# A minibinder against a Streptomyces DUF5753 protein

The target is a DUF5753 domain-containing protein from Streptomyces, and the sequence shown may be one domain of it. Its binding site spans largely nonpolar strands, their neighboring loops and an arginine-rich helical stretch. All structures and binding outcomes here are computed, not measured.

Target sequence: MRSWEPALIPGLLQTPEYARSVITSGPTFITPERVDQLIEVRQERQRRIEAGGTHFTAIIWEPAVTALSDDLGIRTGQWLRLLDTGQRQNVTVQLLPASASKIAGMSGPFVAFSFGVEPNVEAVAVRNVANTSVVEAPADLALYSNVFDQLRSAAMSPQESAGRIRQLLSDAEQPTKEAP

Starting binder, 93 residues: SKKEKEKIISKKLLKILNNVLKIENRNDNGEEPDEEDIEELAKEIKKLVKFAKKNLDKEEKKEVVKEFGGILILFPPDERIKKEVEEFISLAN

Predicted structure:
Amino acid sequence: MRSWEPALIPGLLQTPEYARSVITSGPTFITPERVDQLIEVRQERQRRIEAGGTHFTAIIWEPAVTALSDDLGIRTGQWLRLLDTGQRQNVTVQLLPASASKIAGMSGPFVAFSFGVEPNVEAVAVRNVANTSVVEAPADLALYSNVFDQLRSAAMSPQESAGRIRQLLSDAEQPTKEAP
Amino acid sequence: SKKEKEKIISKKLLKILNNVLKIENRNDNGEEPDEEDIEELAKEIKKLVKFAKKNLDKEEKKEVVKEFGGILILFPPDERIKKEVEEFISLAN
């Protein structure tokens, strides 16, 4: 499974606190009980990934990570989650540099699925405002595969990406402190 | 033939993925799951299990279960779905 996210943290990598902030910021009112249910679905999916269910590669545009919340607790918790999950053998997290805006602009968010004998892209899910579209035509699948390859080629390595996130944590932990 | 079985498997997996994404789209809009969509998803997984039991050898079953893993993580937390998914995973035993 391959995910591109220019503006949000991928759902499979979201903390409950970040997920709640995203769900409650949407255009439709959702009851608190329903929000809890949607978070539980995310947590179950995350447990399945943590159990080694499938390989998951996420390319996230750097501004989506740096500007994910005004709340320091939500930011730091979400950054720690990216570092922890990115250490798993079946999870790869890479950041596309903020300077790569032309490459980030090639596509909105999508998820590519591979479930044939060969690891080819078999379907692409594109989330729209009113629905999720599934792309199945071979020529269209080839375009999304090429876009993902370009995103990955321009992205920081997994190690560089983790280093960038650790720097964000370090900078946030060093607010201006008064010396006694 | 091997190619024909793989094409049938891929088509069934695509249908299952479409069913899962339909349920997810309702969830993301704050709507409760449609019982007909849950029943249809369970039915489609059951069809895949029946096909695999009838047409696949032990090694082919293991490969399909491995490849299904990419879709498994998206399944809704419903006991009818969980039951069918467990039956599918058991094909690899």
């Amino acid at each position: 499974m391959r995910s591109w996210e220019p503006a949000l943290i991928p759902g499979l990598l979201q903390t409950p606190e970040y997920a709640r902030s995203v769900i409650t910021s949407g255009p439709t009112f959702i009851t608190p009980e329903r929000v809890d249910q949607l978070i539980e679905v995310r947590q179950e999916r995350q447990r399945r990934i943590e159990a080694g269910g499938t390989h998951f590669t996420a390319i996230i545009w750097e501004p989506a990570v740096t500007a994910l919340s005004d709340d320091l607790g939500i930011r730091t918790g979400q950054w720690l989650r990216l570092l922890d999950t990115g250490q798993r053998q079946n999870v790869t997290v890479q950041l596309l540099p903020a300077s790569a805006s032309k490459i980030a602009g090639m596509s909105g968010p999508f998820v590519a699925f591979s479930f044939g004998v060969e690891p080819n892209v078999e379907a692409v899910a594109v989330r729209n405002v009113a629905n999720t579209s599934v792309v199945e035509a071979p020529a269209d699948l080839a375009l999304y595969s090429n876009v993902f390859d370009q995103l990955r080629s321009a992205a920081m390595s997994p190690q560089e990406s983790a280093g960038r996130i650790r720097q964000l944590l370090s900078d946030a932990e060093q607010p201006t402190k008064e010396a006694p | 033939s091997k190619k024909e079985k793989e094409k049938i498997i891929s088509k069934k997996l695509l249908k299952i993925l479409n069913n899962v994404l339909k349920i997810e789209n309702r969830n993301d809009n704050g709507e409760e799951p449609d019982e007909e969509d849950i029943e249809e998803l369970a039915k489609e997984i059951k069809k895949l299990v029946k096909f695999a039991k009838k047409n696949l050898d032990k090694e082919e079953k293991k490969e399909v279960v491995k490849e299904f893993g990419g879709i498994l993580i998206l399944f809704p937390p419903d006991e009818r779905i969980k039951k069918e998914v467990e039956e599918f995973i058991s094909l690899a035993n």

At the start, leucines on the binder's first helix lie across target Phe113, Phe115, Ala125 and Val134. The binder's third helix and the following loop also reach target Arg45 and Arg48. Each design is made from the best design so far and compared with it.

## The third helix and the end of the first

Q: Is predicted binding to the target enhanced by Gly69His?

A: No, it is essentially unaltered. Gly69, in the binder's third helix, only grazes target Gly53 and Thr54. Histidine rests against Gly53, and binder Leu14 gains contact with target Ala123, but these additions appear to count for little. The starting design stays.

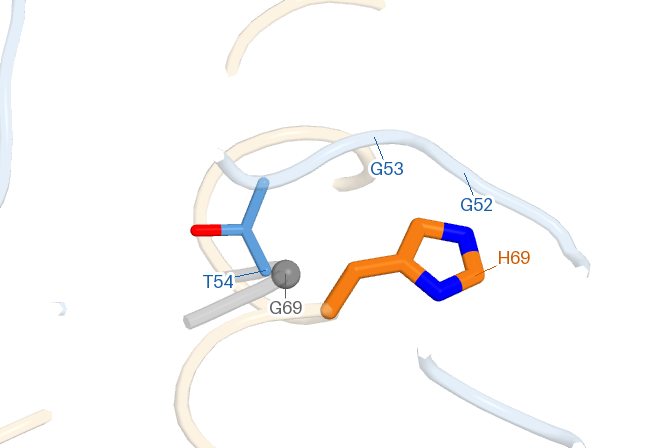
Gly69His, with the old residue in gray, the new one in orange and target Gly52, Gly53 and Thr54 in blue. Throughout, dashed lines are the polar contacts of just the one model drawn; some don't hold up in repeat predictions, and the text doesn't count them.

Q: Does Asn25Val + Pro33Glu represent an improvement in predicted binding?

A: No, it is neither better nor worse. Binder position 25 trades contact with target Asn131 for Thr132. Binder Pro33 brushes target Arg34, whereas glutamate finds no lasting partner. Elsewhere, binder Glu67 gains a backbone hydrogen bond with target Gly116, while the losses include the salt bridge from binder Asp28 to target Arg127. These changes may offset one another, and neither substitution is kept.

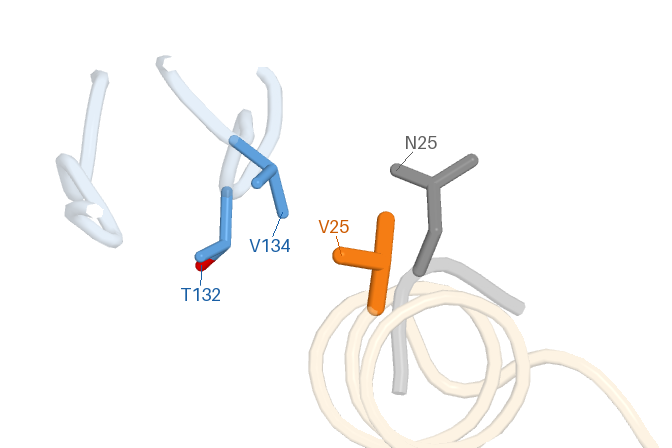
Asn25Val beside target Thr132 and Val134, with the old binder laid onto the new pose.

Q: What does Gly69Arg do to predicted affinity?

A: It leaves it about the same. Despite its length, arginine only skims target Gly53 and Thr54, as glycine does, and binder Pro77 loses contact with target Val41. Together with the histidine result, this suggests an edge position with little to grip. Gly69 stays.

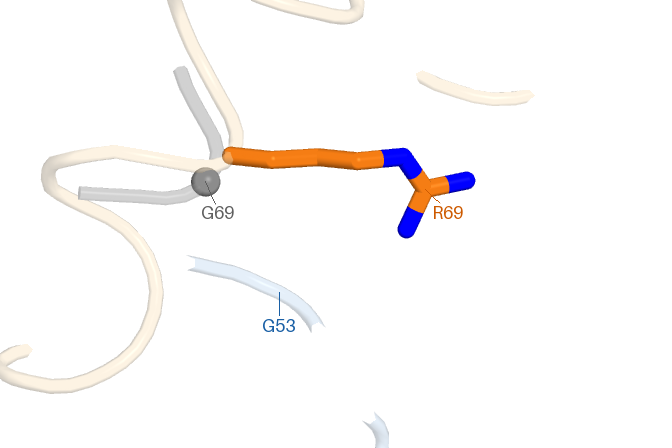
Gly69Arg beside target Gly53.

Q: Does Ile73Trp raise predicted binding?

A: It doesn't; binding is about flat. Binder Ile73 nestles among target Met1, Leu12, Arg48, Ile49 and Thr54. Tryptophan gives up Arg48 and Thr54 for contact and a backbone hydrogen bond with Arg45. Meanwhile, binder Ile71 gains target Phe113 and binder Leu74 loses its packing against Arg45. The bulkier ring seems merely to redistribute contact, so Ile73 stays.

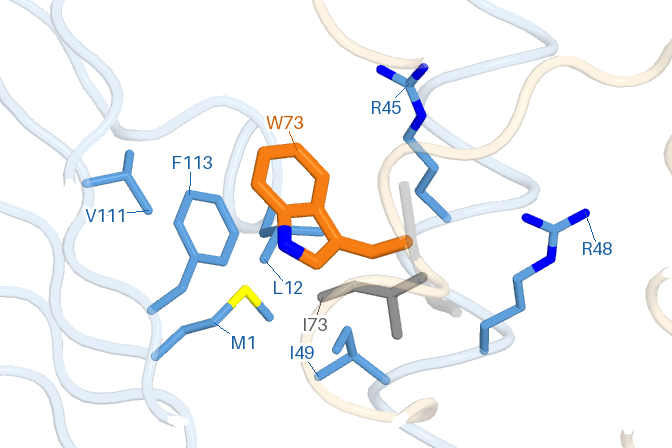
Ile73Trp among target Met1, Leu12, Arg45, Arg48, Ile49, Val111 and Phe113.

## Around target Arg45 and Arg48

Q: Is Glu24Met predicted to gain or lose affinity compared with the best design so far?

A: Neither; affinity is roughly conserved. Binder Glu24 lies against target Arg45 and forms a salt bridge with it. Methionine keeps the contact without the charge pairing, and binder Leu74 loses its backbone hydrogen bond to Arg45. Nonpolar contact with the arginine may compensate. The substitution is not kept.

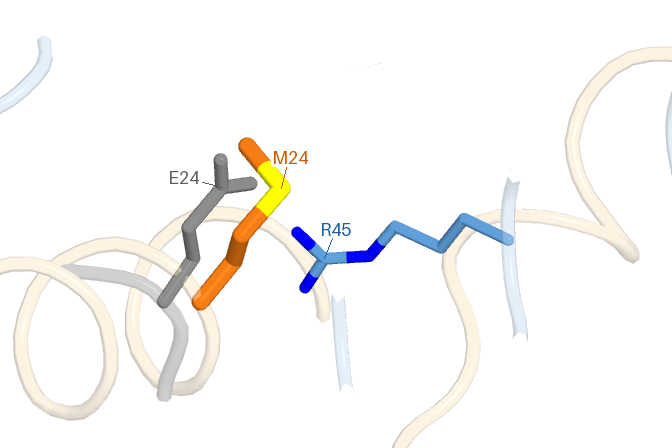
Glu24Met beside target Arg45.

Q: Is predicted binding enhanced by Glu24Phe?

A: No, it is essentially unaltered. Phenylalanine also leans on target Arg45 without a salt bridge, while binder Leu74 loses its packing there. The charge pair again looks dispensable, but replacing it brings no benefit, and Glu24 stays.

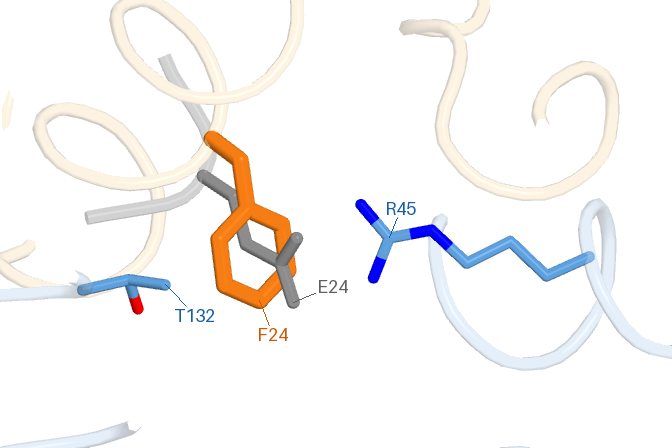
Glu24Phe beside target Arg45 and Thr132.

Q: Does Phe75Leu represent an improvement in predicted binding?

A: Yes, an improvement. Position 75 sits in the loop after the binder's third helix, and with either residue its backbone hydrogen-bonds to target Arg48. The contacts do not explain the gain, though a smaller side chain might suit the loop's shape. Leu75 is carried forward.

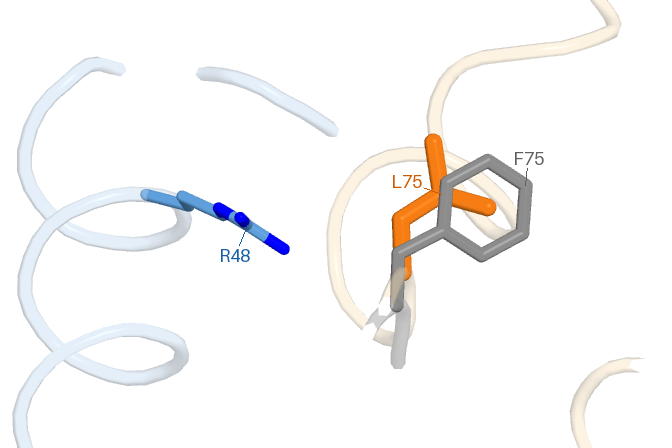
Phe75Leu beside target Arg48.

## The target's strands and adjoining loops

Q: What does Glu36Lys + Gly70Val do to predicted affinity?

A: It raises it. Binder Gly70 hardly reaches target Met1 and Thr54, whereas valine settles against Met1, Phe113 and Phe115, plausibly filling a hydrophobic gap. Position 36, in the binder's second helix, has no stable target contact before or after. Valine is the likelier contributor, but neither substitution is tested alone. Both are carried forward.

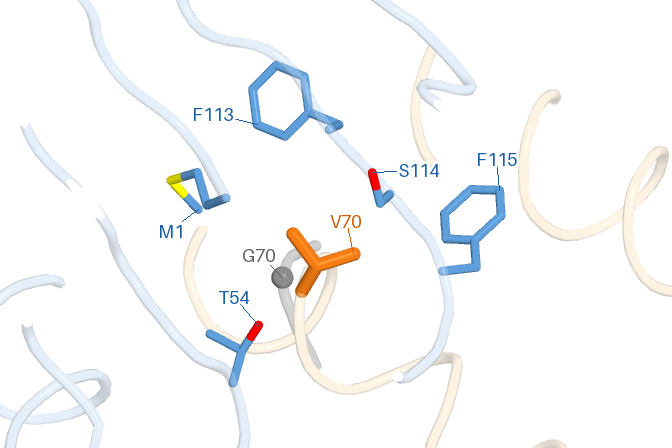
Gly70Val among target Met1, Thr54, Phe113, Ser114 and Phe115.

Q: Does Asn18Lys raise predicted binding?

A: It does. Asn18, in the binder's first helix, hydrogen-bonds to target Glu136. Lysine lies along that glutamate and forms a salt bridge, so its reach and complementary charge probably account for the gain. Lys18 is carried forward.

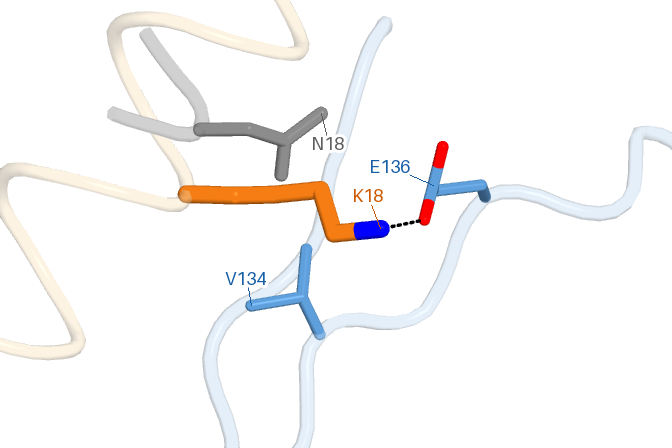
Asn18Lys beside target Val134 and Glu136.

Q: Is Leu13Met + Glu67Val predicted to gain or lose affinity compared with the best design so far?

A: It loses affinity. Binder position 13 still touches target Phe115, and position 67 still touches Phe115 and Gly116. Binder Asp28 loses contact with target Arg127, while binder Val70 gains a backbone hydrogen bond to target Thr54 and binder Ile73 gains contact with target Arg45. These shifts do not clearly explain the loss, and neither substitution can be singled out. Both are dropped.

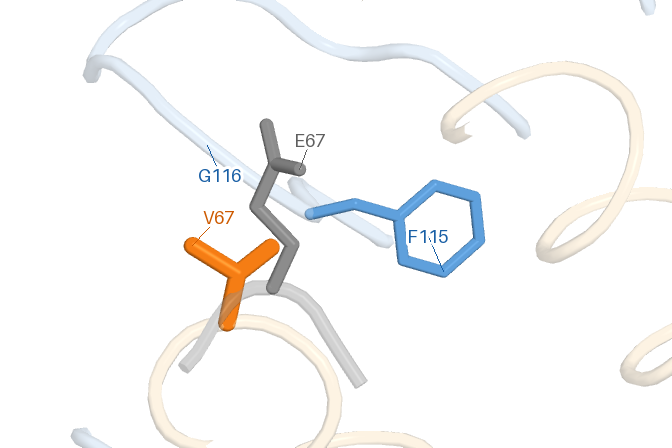
Glu67Val beside target Phe115 and Gly116.

Q: Is predicted binding enhanced by Leu13Phe + Asn25His?

A: Yes, it is enhanced. Binder Phe13 keeps leucine's contact with target Phe115, now between aromatic rings. Binder Asn25 at this stage touches and hydrogen-bonds to target Thr132. Histidine retains that bond, lies against target Arg127, Ala130 and Asn131, and hydrogen-bonds to the backbone of Ala130 and Asn131. Elsewhere, binder Ile73 gains target Arg45 and binder Leu21 loses target Phe113.

A ring that both packs and hydrogen-bonds seems well suited to this loop, and the earlier valine has no polar side-chain atoms to offer it. Still, the gain belongs to the pair, and both substitutions are carried forward.

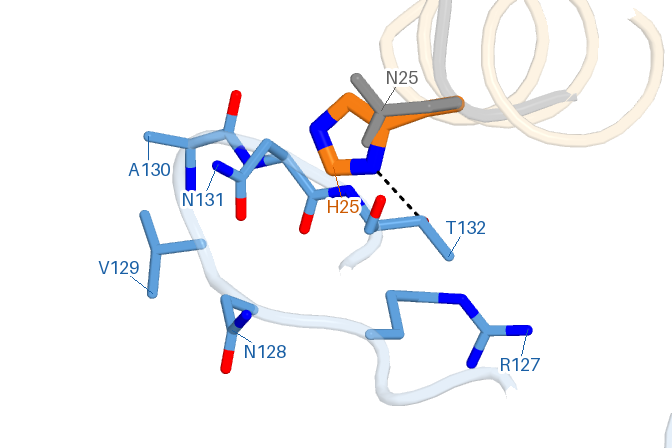
Asn25His beside the target segment from Arg127 to Thr132.

Q: Does Leu21Gln + Asn29His represent an improvement in predicted binding?

A: No, a regression. Binder Leu21 touches target Ala125, and glutamine adds Thr132 and Val134. Binder Asn29 has only glancing contacts, while histidine hydrogen-bonds to the backbone of target Val129. Binder Glu24 loses its packing against target Arg45. A polar amide on a mostly nonpolar surface may cost more than the new contacts return, although His29 could also be responsible. Neither is kept.

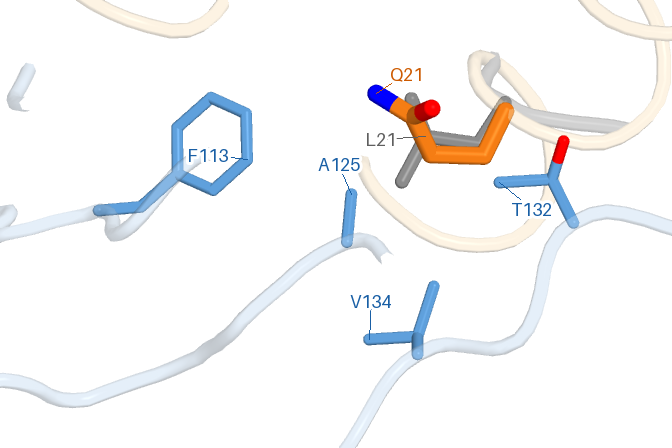
Leu21Gln among target Phe113, Ala125, Thr132 and Val134.

## The target's helical stretch and nearby strands

Q: What does Glu24Lys + Glu67Gln do to predicted affinity?

A: It leaves it about the same. Binder Gln67 keeps glutamate's contacts with target Phe115 and Gly116. Binder Lys24 replaces the salt bridge to target Arg45 with a nearby like charge, and binder Ile73 and Leu74 lose contacts with that arginine. A new salt bridge from binder Asp28 to Arg45 and a backbone hydrogen bond from binder Gly30 to target Arg34 may compensate. Neither substitution is kept.

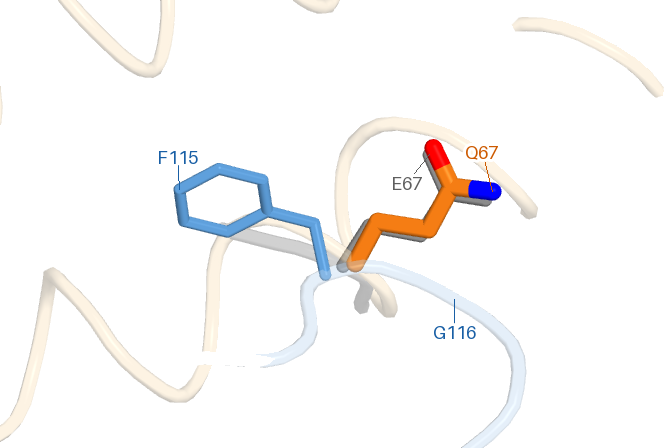
Glu67Gln beside target Phe115 and Gly116.

Q: Does Leu21Met + Glu24Lys raise predicted binding?

A: It doesn't; binding is about flat. Binder Met21 reaches target Ala125, Thr132 and Val134, as glutamine does, but is nonpolar, which may be why it is tolerated. Binder Lys24 again puts a like charge near target Arg45. Other contacts shift both ways: for example, binder His25 gains packing against target Thr132, while binder Leu17 loses target Phe115. The best design so far stays.

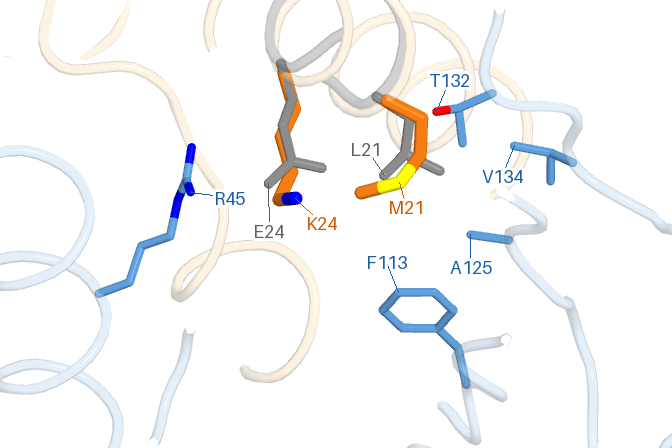
Leu21Met + Glu24Lys with target Arg45, Phe113, Ala125, Thr132 and Val134.

Q: Is Glu31Gln predicted to gain or lose affinity compared with the best design so far?

A: Neither; affinity is roughly conserved. This binder loop residue hydrogen-bonds to target Arg34 through its backbone in both versions, so its side-chain charge probably matters little. Glu31 stays.

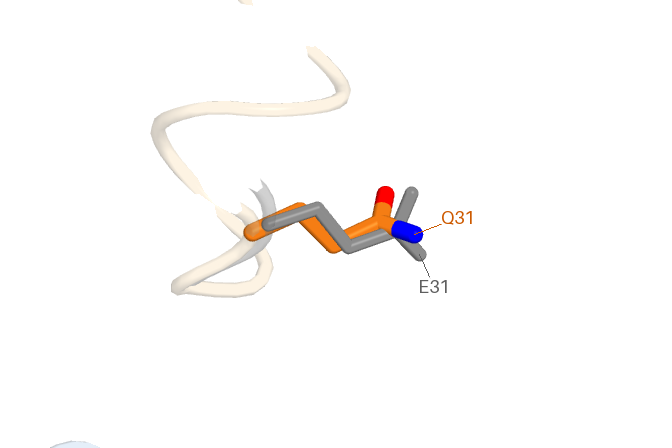
Glu31Gln, with no target residue close enough to be drawn.

## The whole interface

The best design overall carries Leu13Phe + Asn18Lys + Asn25His + Glu36Lys + Gly70Val + Phe75Leu. It is predicted to bind far better than the starting design, and its interface is modelled with confidence.

Final sequence: SKKEKEKIISKKFLKILKNVLKIEHRNDNGEEPDEKDIEELAKEIKKLVKFAKKNLDKEEKKEVVKEFGVILILLPPDERIKKEVEEFISLAN

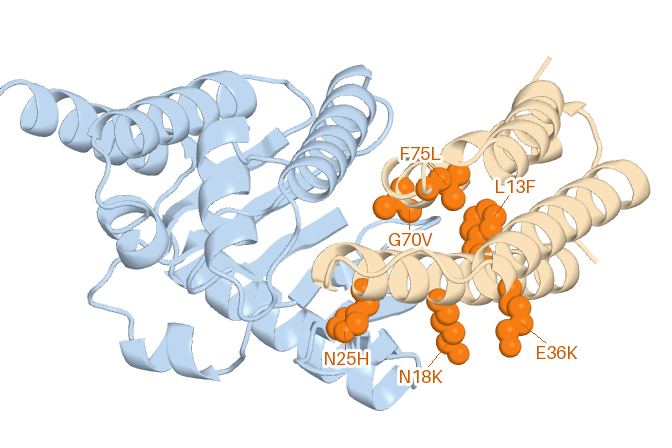
The final complex, with the target in pale blue, the binder in pale orange and the side chains that differ from the start as orange spheres.

The predictions favor a hydrophobic center over target Phe113 and Phe115, supplied by binder Phe13, Leu14, Leu17, Val70, Ile71 and Leu74, with Leu21 and Ile73 covering neighboring surface. Around it, they favor a positive side chain at binder position 18 facing target Glu136, a hydrogen-bonding ring at 25 against the target loop, and leucine over phenylalanine at 75. The support for Phe13, His25 and Val70 comes only from paired substitutions. The backbone of binder residues 72 to 75 holds target Arg45 and Arg48, and binder Glu24 and Asp28 pair with target Arg45 and Arg127, although position 24 tolerates quite different side chains.

The predictions give no reward for extra bulk at binder positions 69 or 73, or for removing the charge at 31. They disfavor Leu13Met + Glu67Val and Leu21Gln + Asn29His, so the cautious course is to keep position 21 nonpolar and position 67 long and polar, and to avoid judging a design by added contacts alone.